Target: DUF3471 domain-containing protein, from the Terrabacteria group (possibly one domain of it): MVRRPTNRLPEYVGNYKAHAGIGMTVEVEEGKLMLTMNKAKIPLRSVEEDGFALNVGGNENVLRFTRDSQGNLNRINLGGMMPLIKEIAV
Starting binder, a nanobody, numbered sequentially along the chain: QVQLQESGGGLVQAGGSLRLSCTTSGLTESINVISWFRQAPGEEREFVGAIVLALGLADYADSVKGRFTISRDNAKNTFYLQMNSLKTEDTAVYYCAAHVADEEDPDGYTEYWGQGTQVTVSS

This is the structural model for those sequences.
Amino acid sequence: MVRRPTNRLPEYVGNYKAHAGIGMTVEVEEGKLMLTMNKAKIPLRSVEEDGFALNVGGNENVLRFTRDSQGNLNRINLGGMMPLIKEIAV
Amino acid sequence: QVQLQESGGGLVQAGGSLRLSCTTSGLTESINVISWFRQAPGEEREFVGAIVLALGLADYADSVKGRFTISRDNAKNTFYLQMNSLKTEDTAVYYCAAHVADEEDPDGYTEYWGQGTQVTVSS
């Protein structure tokens, strides 16, 4: 497991929504990213640039954050499959 | 491709319970999300809940949180919607849908829909 502690964790923070109505929240707690879905809160472990591993029920998965052409994070791809779009804060 | 068939709908009294099934077939290993929607006459289709298969975690609309639960039977390619404490406003045609990521477009996906099953909650 590769750790890349950076001062960039706040970039990942936000509410992410899929077209199907699924939502996830990413927050920083005690220097670690936490994913919240419904009432489940899951720690994210850095494994590559913009990629974080999580374990749910003994199954490990990778969340990848994608950046737009300006370098801003704008989505999550869960398991390499489903995009969730970051909501823009006003 | 993916095919879905809902079953288990019917008439139930308010306060009662009902379990809907969504049986999937075809290229089922490609499914990323199974979701439930409902539509009452004259209304737009409303999100009810969904389960992300890679995580085994579900999310729900506020109107059904705490009353509805999604679960899976992997051996039968079947997903369930357990509906408890039913209210008359839960009356609708319920649909399940599968979301499959596009292999060539990482931002794309395809939705497959079932035919729907009627749930009627009487007072």

All structures and binding outcomes here are computer predictions drawn from modelled interfaces; none has been measured.

Take the starting design as the baseline. What happens with S35T + A54R, one swap in CDR1 and one in CDR2?

Result: the pair is predicted to be beneficial, and it becomes the new baseline. Before the change, the binder's Ala54 offers only a backbone hydrogen bond to the target's Asn61. Arg54 hydrogen-bonds to Asn61 and also packs against Gly79. Thr35 makes only slight contact with Ala20, where Ser35 had no steady contact. A long, polar, charged side chain plausibly reaches more of this surface than Ala can, though the two swaps are not separated.

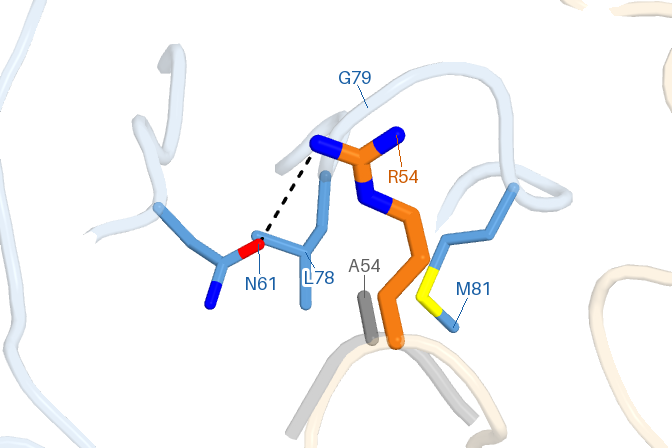
Close-up of A54R near target residues Asn61, Leu78, Gly79 and Met81, with the old side chain gray, the new one orange and the target blue. The close-ups each come from a single predicted structure, whose polar contacts are dashed; the text follows the consensus of the predictions, so the two can differ.

Next, N32S + H99F changes CDR1 and CDR3 together. Does this variant bind better or worse than the baseline?

Result: better, by prediction, and both swaps are carried forward. Ser32 still packs on the target's Met81, as Asn32 did. In CDR3, His99 rests on Met82, while Phe99 covers both Ala20 and Met82. An apolar aromatic ring probably suits these apolar neighbors better than the more polar His, but N32S came along too, so the credit stays shared.

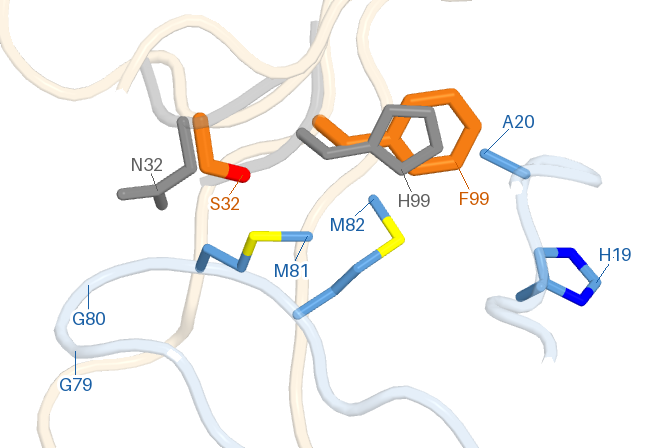
Close-up of N32S and H99F near target residues His19, Ala20, Gly79, Gly80, Met81 and Met82.

Now three CDR3 swaps are made at once: F99W + A101I + P106L. How does a bulkier set of side chains fare?

Result: the predicted effect is negative, so the baseline stays. Trp99 touches the target's His19 and Ala20 but gives up Met82. Ile101 picks up Met82 while leaving Gly80, and Leu106 keeps only a faint contact with Pro83. Nearby, the binder's Phe47 loses Ala20 and Leu57 loses Ala40. The extra bulk may disturb the fit around it, though no single swap can be blamed.

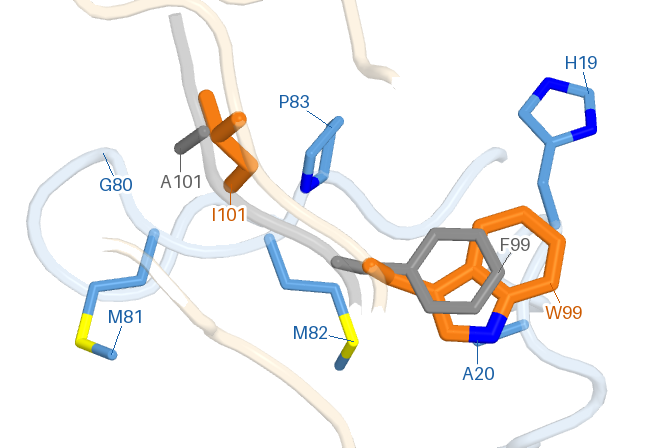
Close-up of A101I and F99W near target residues His19, Ala20, Gly80, Met81, Met82 and Pro83.

What if T35S + D107E + Y109A are placed on the baseline, one swap in CDR1 and two in CDR3?

Result: predicted to be neutral, and the baseline is kept. The side chain of Ser35 hydrogen-bonds to the backbone of the target's Ala20, which Thr35 only grazed. Glu107 holds the salt bridge with Arg75 that Asp107 makes, as expected if negative charge is what matters there. Ala109 loses Tyr109's hydrogen bond and packing with His19, keeping only Met82. Gains and losses may offset one another.

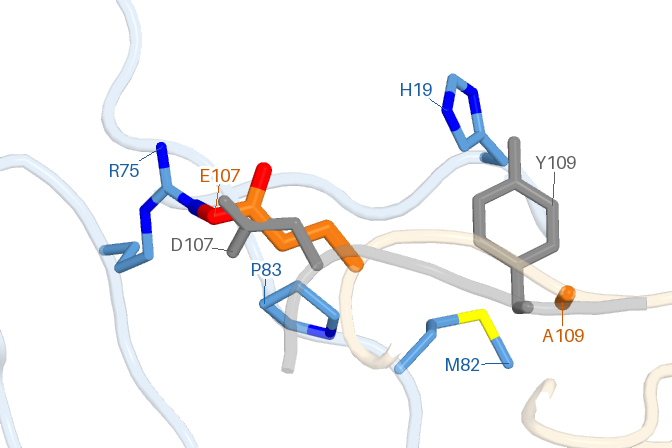
Close-up of D107E and Y109A near target residues His19, Arg75, Met82 and Pro83.

Consider A50L + D107W, a larger apolar residue in CDR2 and an aromatic one in CDR3. What is the forecast?

Result: a large predicted loss; the baseline is unchanged. In the baseline, Ala50 packs on the target's Ile22, and Asp107 forms a salt bridge with Arg75 while touching Pro83. The variant's complex cannot be modelled reliably, so its new contacts are unknown. One inference is that uncharged Trp cannot replace Asp's charge pairing with Arg75, but A50L may contribute just as much.

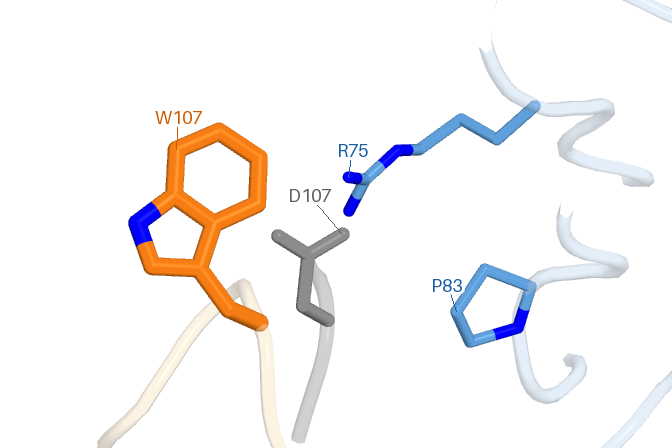
Close-up of D107W, laid onto the earlier design's pose, near target residues Arg75 and Pro83.

The next variant is A50H + A58S + Y109N, with two swaps in CDR2 and one in CDR3. Better or worse?

Result: far worse, by prediction, so nothing is carried forward. Ala50 sits on Ile22, Ala58 lightly meets Met37 and Asn38, and Tyr109 both packs on and hydrogen-bonds to His19. Again the model gives no dependable placement, so the contacts cannot show what fails. His50, like Leu50 before it, is larger than Ala, and space beside Ile22 may be short.

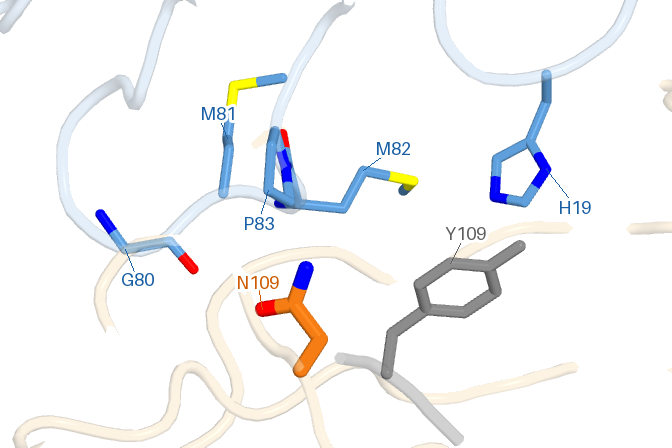
Close-up of Y109N near target residues His19, Gly80, Met81, Met82 and Pro83.

R54K + Y109H makes two milder changes, in CDR2 and CDR3. What do they do?

Result: the predicted effect is neutral, and the baseline remains. Lys54 loses Arg54's hydrogen bond to Asn61, but it still packs on Asn61, Leu78 and Gly79, and its side chain still bonds to the backbone of Gly79. His109 keeps the packing on His19 and Met82 without the hydrogen bond to His19. Lys preserves the positive charge and much of the length of Arg, which may be why so little changes.

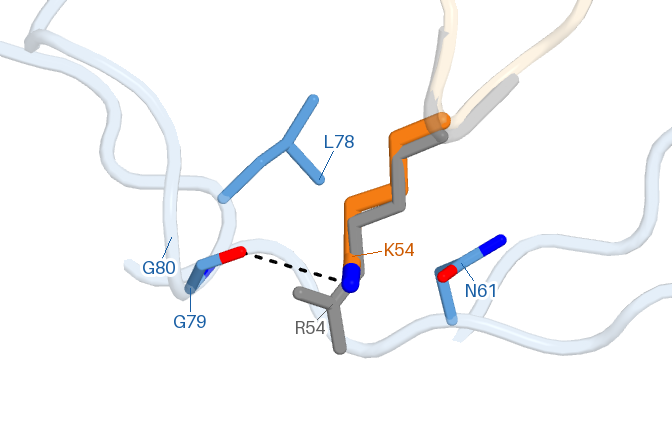
Close-up of R54K near target residues Asn61, Leu78, Gly79 and Gly80.

What follows from L55M + D107T, an apolar exchange in CDR2 joined to the removal of a charge in CDR3?

Result: this variant is predicted to be strongly deleterious, and the baseline stands. Met55 still packs on the target's Leu78, trading Asn61 for Leu54. Thr107 barely meets Arg75 and Pro83, and the salt bridge is gone. Ser32 also loses Met81. Loss of the charge pair is a likely contributor, but L55M is not tested alone.

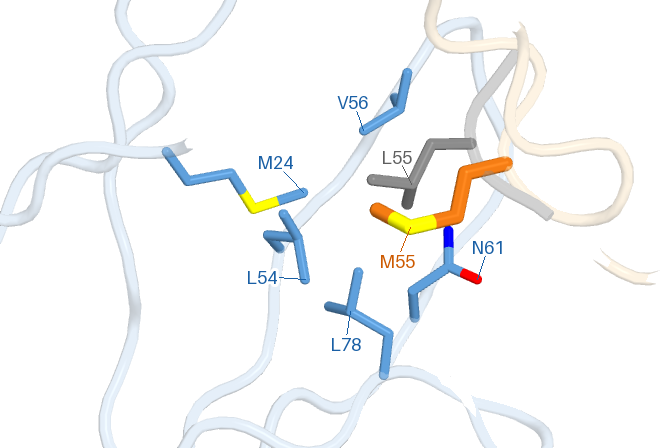
Close-up of L55M near target residues Met24, Leu54, Val56, Asn61 and Leu78.

Next comes T35S + V52A, which trims one side chain in CDR1 and one in CDR2. Is smaller better here?

Result: yes, a predicted gain, and this variant is the new baseline. Ser35's side chain again bonds to the backbone of Ala20. Ala52 keeps Met81 but gives up Val52's packing on Ile22 and Met37, while the binder's Asp59 moves its packing from Met37 to Ile22. Lost packing does not explain a gain; less crowding from the smaller Ala is one possibility.

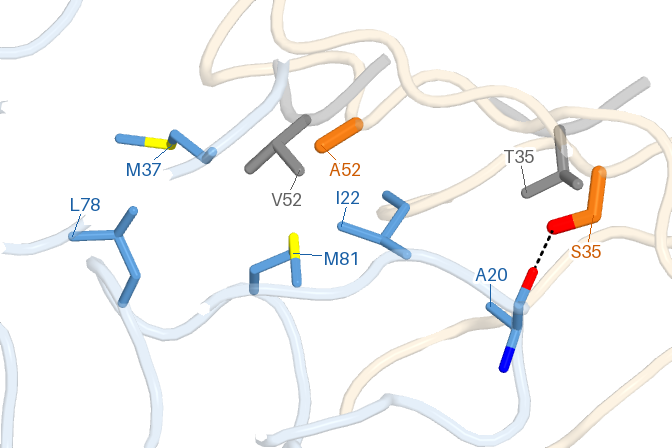
Close-up of V52A and T35S near target residues Ala20, Ile22, Met37, Leu78 and Met81.

L53I + A58T + V100L alters two CDR2 positions and one in CDR3. How does the baseline respond?

Result: the trio is predicted to bind better, and all three swaps are carried forward. Positions 53 and 100 have no steady target contact before or after. Thr58 keeps the same backbone hydrogen bond to Asn38 that Ala58 made. Arg54 regains its hydrogen bond to Asn61, but the contacts do not settle which swap helps, or how.

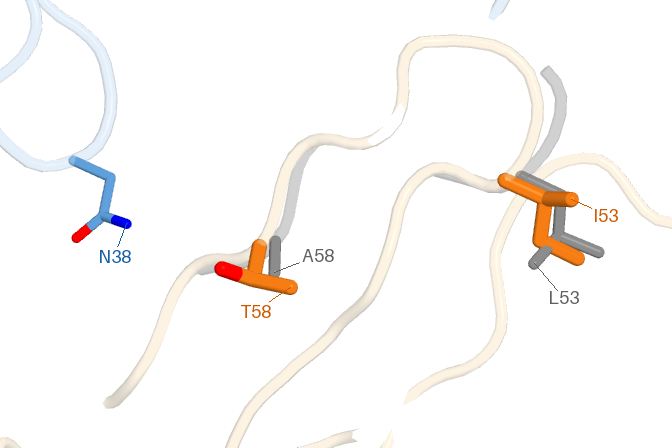
Close-up of A58T and L53I near target residue Asn38.

Now F99L + A101V replaces an aromatic residue and enlarges a small one, both in CDR3. What is expected?

Result: a large predicted loss, leaving the baseline in place. Phe99 packs on His19, Ala20 and Met82, while Ala101 only grazes Gly80 and Met81. No reliable placement emerges for the variant. Leu is apolar but lacks the aromatic ring, so it may cover this patch less well; A101V could also matter.

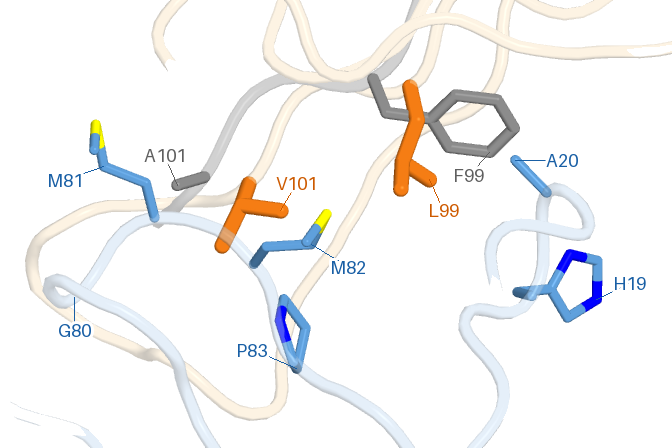
Close-up of A101V and F99L near target residues His19, Ala20, Gly80, Met81, Met82 and Pro83.

V33I + D107V adds one carbon in CDR1 and swaps an acid for an apolar residue in CDR3. Which way does it go?

Result: strongly negative, by prediction; the baseline holds. Ile33 touches the same residues as Val33: Ala20, Ile22, Met81 and Met82. Val107 still packs on Arg75 but has no charge for a salt bridge, the likeliest source of trouble. Pro106's backbone hydrogen bond to Asn77 and Arg54's bond to Asn61 disappear as well.

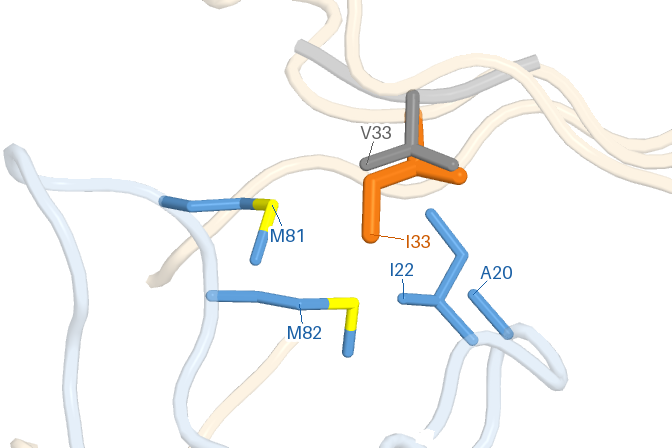
Close-up of V33I near target residues Ala20, Ile22, Met81 and Met82.

What about L55R + T58L + F99L, with two swaps in CDR2 and one in CDR3?

Result: predicted to bind far worse, so the baseline is retained. Leu55 packs on Leu78 and Met81, Thr58 uses its backbone to bond to Asn38, and Phe99 covers His19, Ala20 and Met82. The variant's pose is too uncertain to read. A charged Arg55 facing apolar Leu78 and Met81 is a plausible problem, but three changes are entangled.

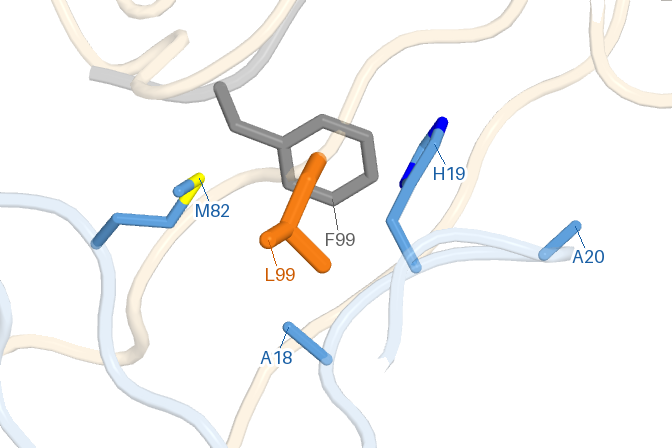
Close-up of F99L near target residues Ala18, His19, Ala20 and Met82.

A52I + F99Y + E104D enlarges a CDR2 residue and makes two close exchanges in CDR3. Does it improve the baseline?

Result: no, it is predicted to be deleterious, and the baseline stays. Ile52 adds packing on Ile22 and Met37, yet the whole does not benefit. Tyr99 keeps Ala20 and Met82 but loses His19, and Ser32 loses its side-chain bond to the backbone of Met81. Position 104 has no steady contact either way. Tyr's polar hydroxyl may suit this patch less than plain Phe.

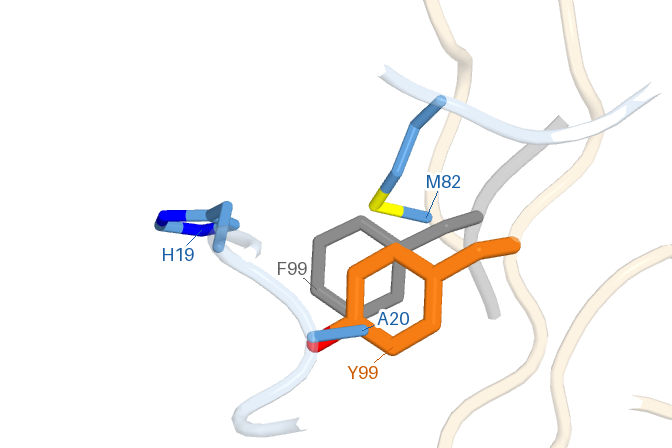
Close-up of F99Y near target residues His19, Ala20 and Met82.

The same Tyr returns in F99Y + A101F + P106V, all in CDR3. What changes?

Result: the predicted loss is large, and the baseline is kept. Tyr99 holds His19 and Ala20 but not Met82, while Phe101 now packs on Met82 and Pro83. Val106 lacks the backbone hydrogen bond to Asn77 that Pro106 makes. Bulky Phe101 may displace its neighbors, though the swaps cannot be untangled.

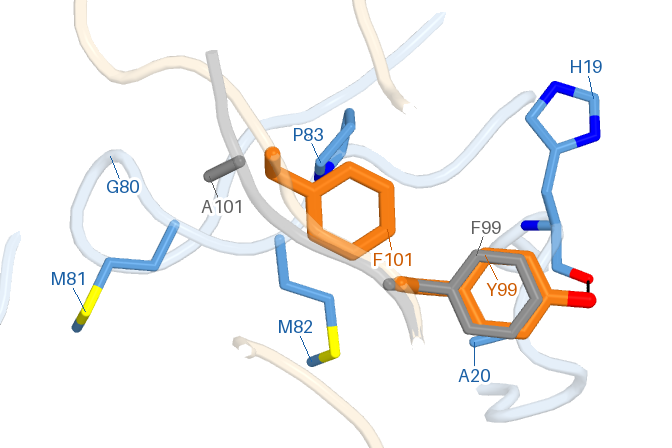
Close-up of F99Y and A101F near target residues His19, Ala20, Gly80, Met81, Met82 and Pro83.

S35F + D59T puts an aromatic residue in CDR1 and removes an acid in CDR2. Where does that lead?

Result: to a far worse predicted outcome, with the baseline unchanged. Ser35's side chain bonds to the backbone of Ala20, and Asp59's to the backbone of Gly23. Phe cannot form such a side-chain hydrogen bond, and its size may also be unwelcome. The variant has no dependable pose to confirm either idea.

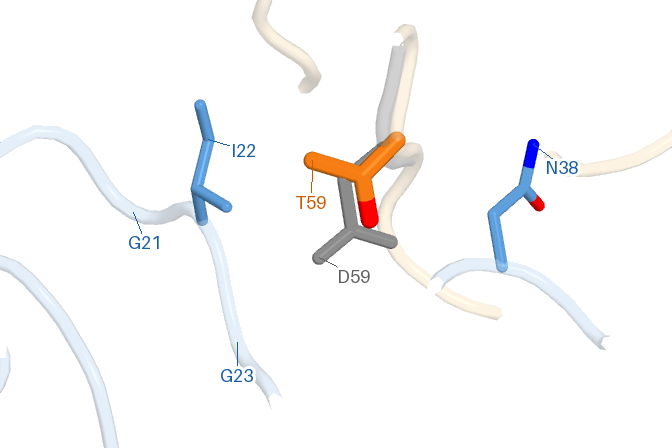
Close-up of D59T, laid onto the earlier design's pose, near target residues Gly21, Ile22, Gly23 and Asn38.

Finally, S32P + D59T pairs the same CDR2 swap with a proline in CDR1. What is the effect?

Result: again strongly deleterious, by prediction, and the baseline survives. Pro32 has no hydroxyl, so Ser32's bond to the backbone of Met81 is lost. Thr59 still packs on Ile22 but no longer bonds to Gly23. Arg54 also loses Asn61. Missing polar contacts are a reasonable explanation, shared between the two swaps.

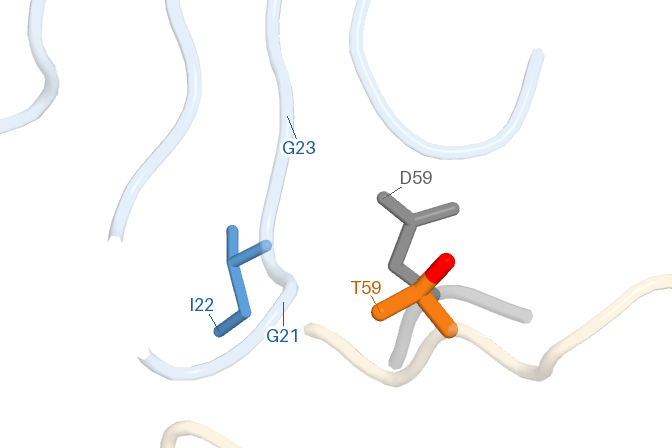
Close-up of D59T near target residues Gly21, Ile22 and Gly23.

The last baseline is therefore the overall best, predicted to bind far better than the start. It carries N32S + V52A + L53I + A54R + A58T + H99F + V100L, with Ser35 back to its original identity: QVQLQESGGGLVQAGGSLRLSCTTSGLTESISVISWFRQAPGEEREFVGAIAIRLGLTDYADSVKGRFTISRDNAKNTFYLQMNSLKTEDTAVYYCAAFLADEEDPDGYTEYWGQGTQVTVSS

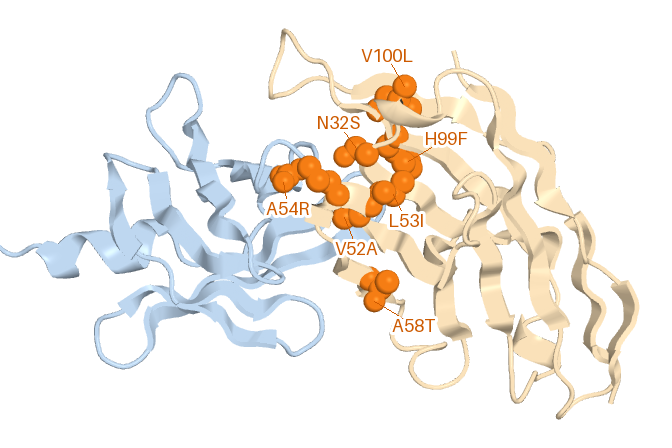
The whole final complex, with the target pale blue, the binder pale orange and the side chains that differ from the start shown as orange spheres.

What does this target want from a binder? The predictions favor Phe at position 99, over His19, Ala20 and Met82; variants with Trp, Tyr or Leu there all fare worse, always alongside other swaps. They favor an acid at 107 to pair with Arg75: Glu is tolerated, while variants with Trp, Thr or Val lose heavily. At 54, a long, positively charged side chain suits Asn61 and Gly79, and Lys does about as well as Arg.

Small residues look preferable at 50, beside Ile22, and perhaps at 52. Position 55 appears to need an apolar side chain, with Leu the safest choice. Ser at 32 and 35 and Asp at 59 offer side-chain hydrogen bonds to the target's backbone, and variants that put Pro, Phe or Thr there, respectively, are predicted to suffer. Position 109 is more forgiving, since Ala and His pass without clear harm in mixed variants. It seems wise to avoid bulk at 101 and changes to Pro106, though neither is tested alone.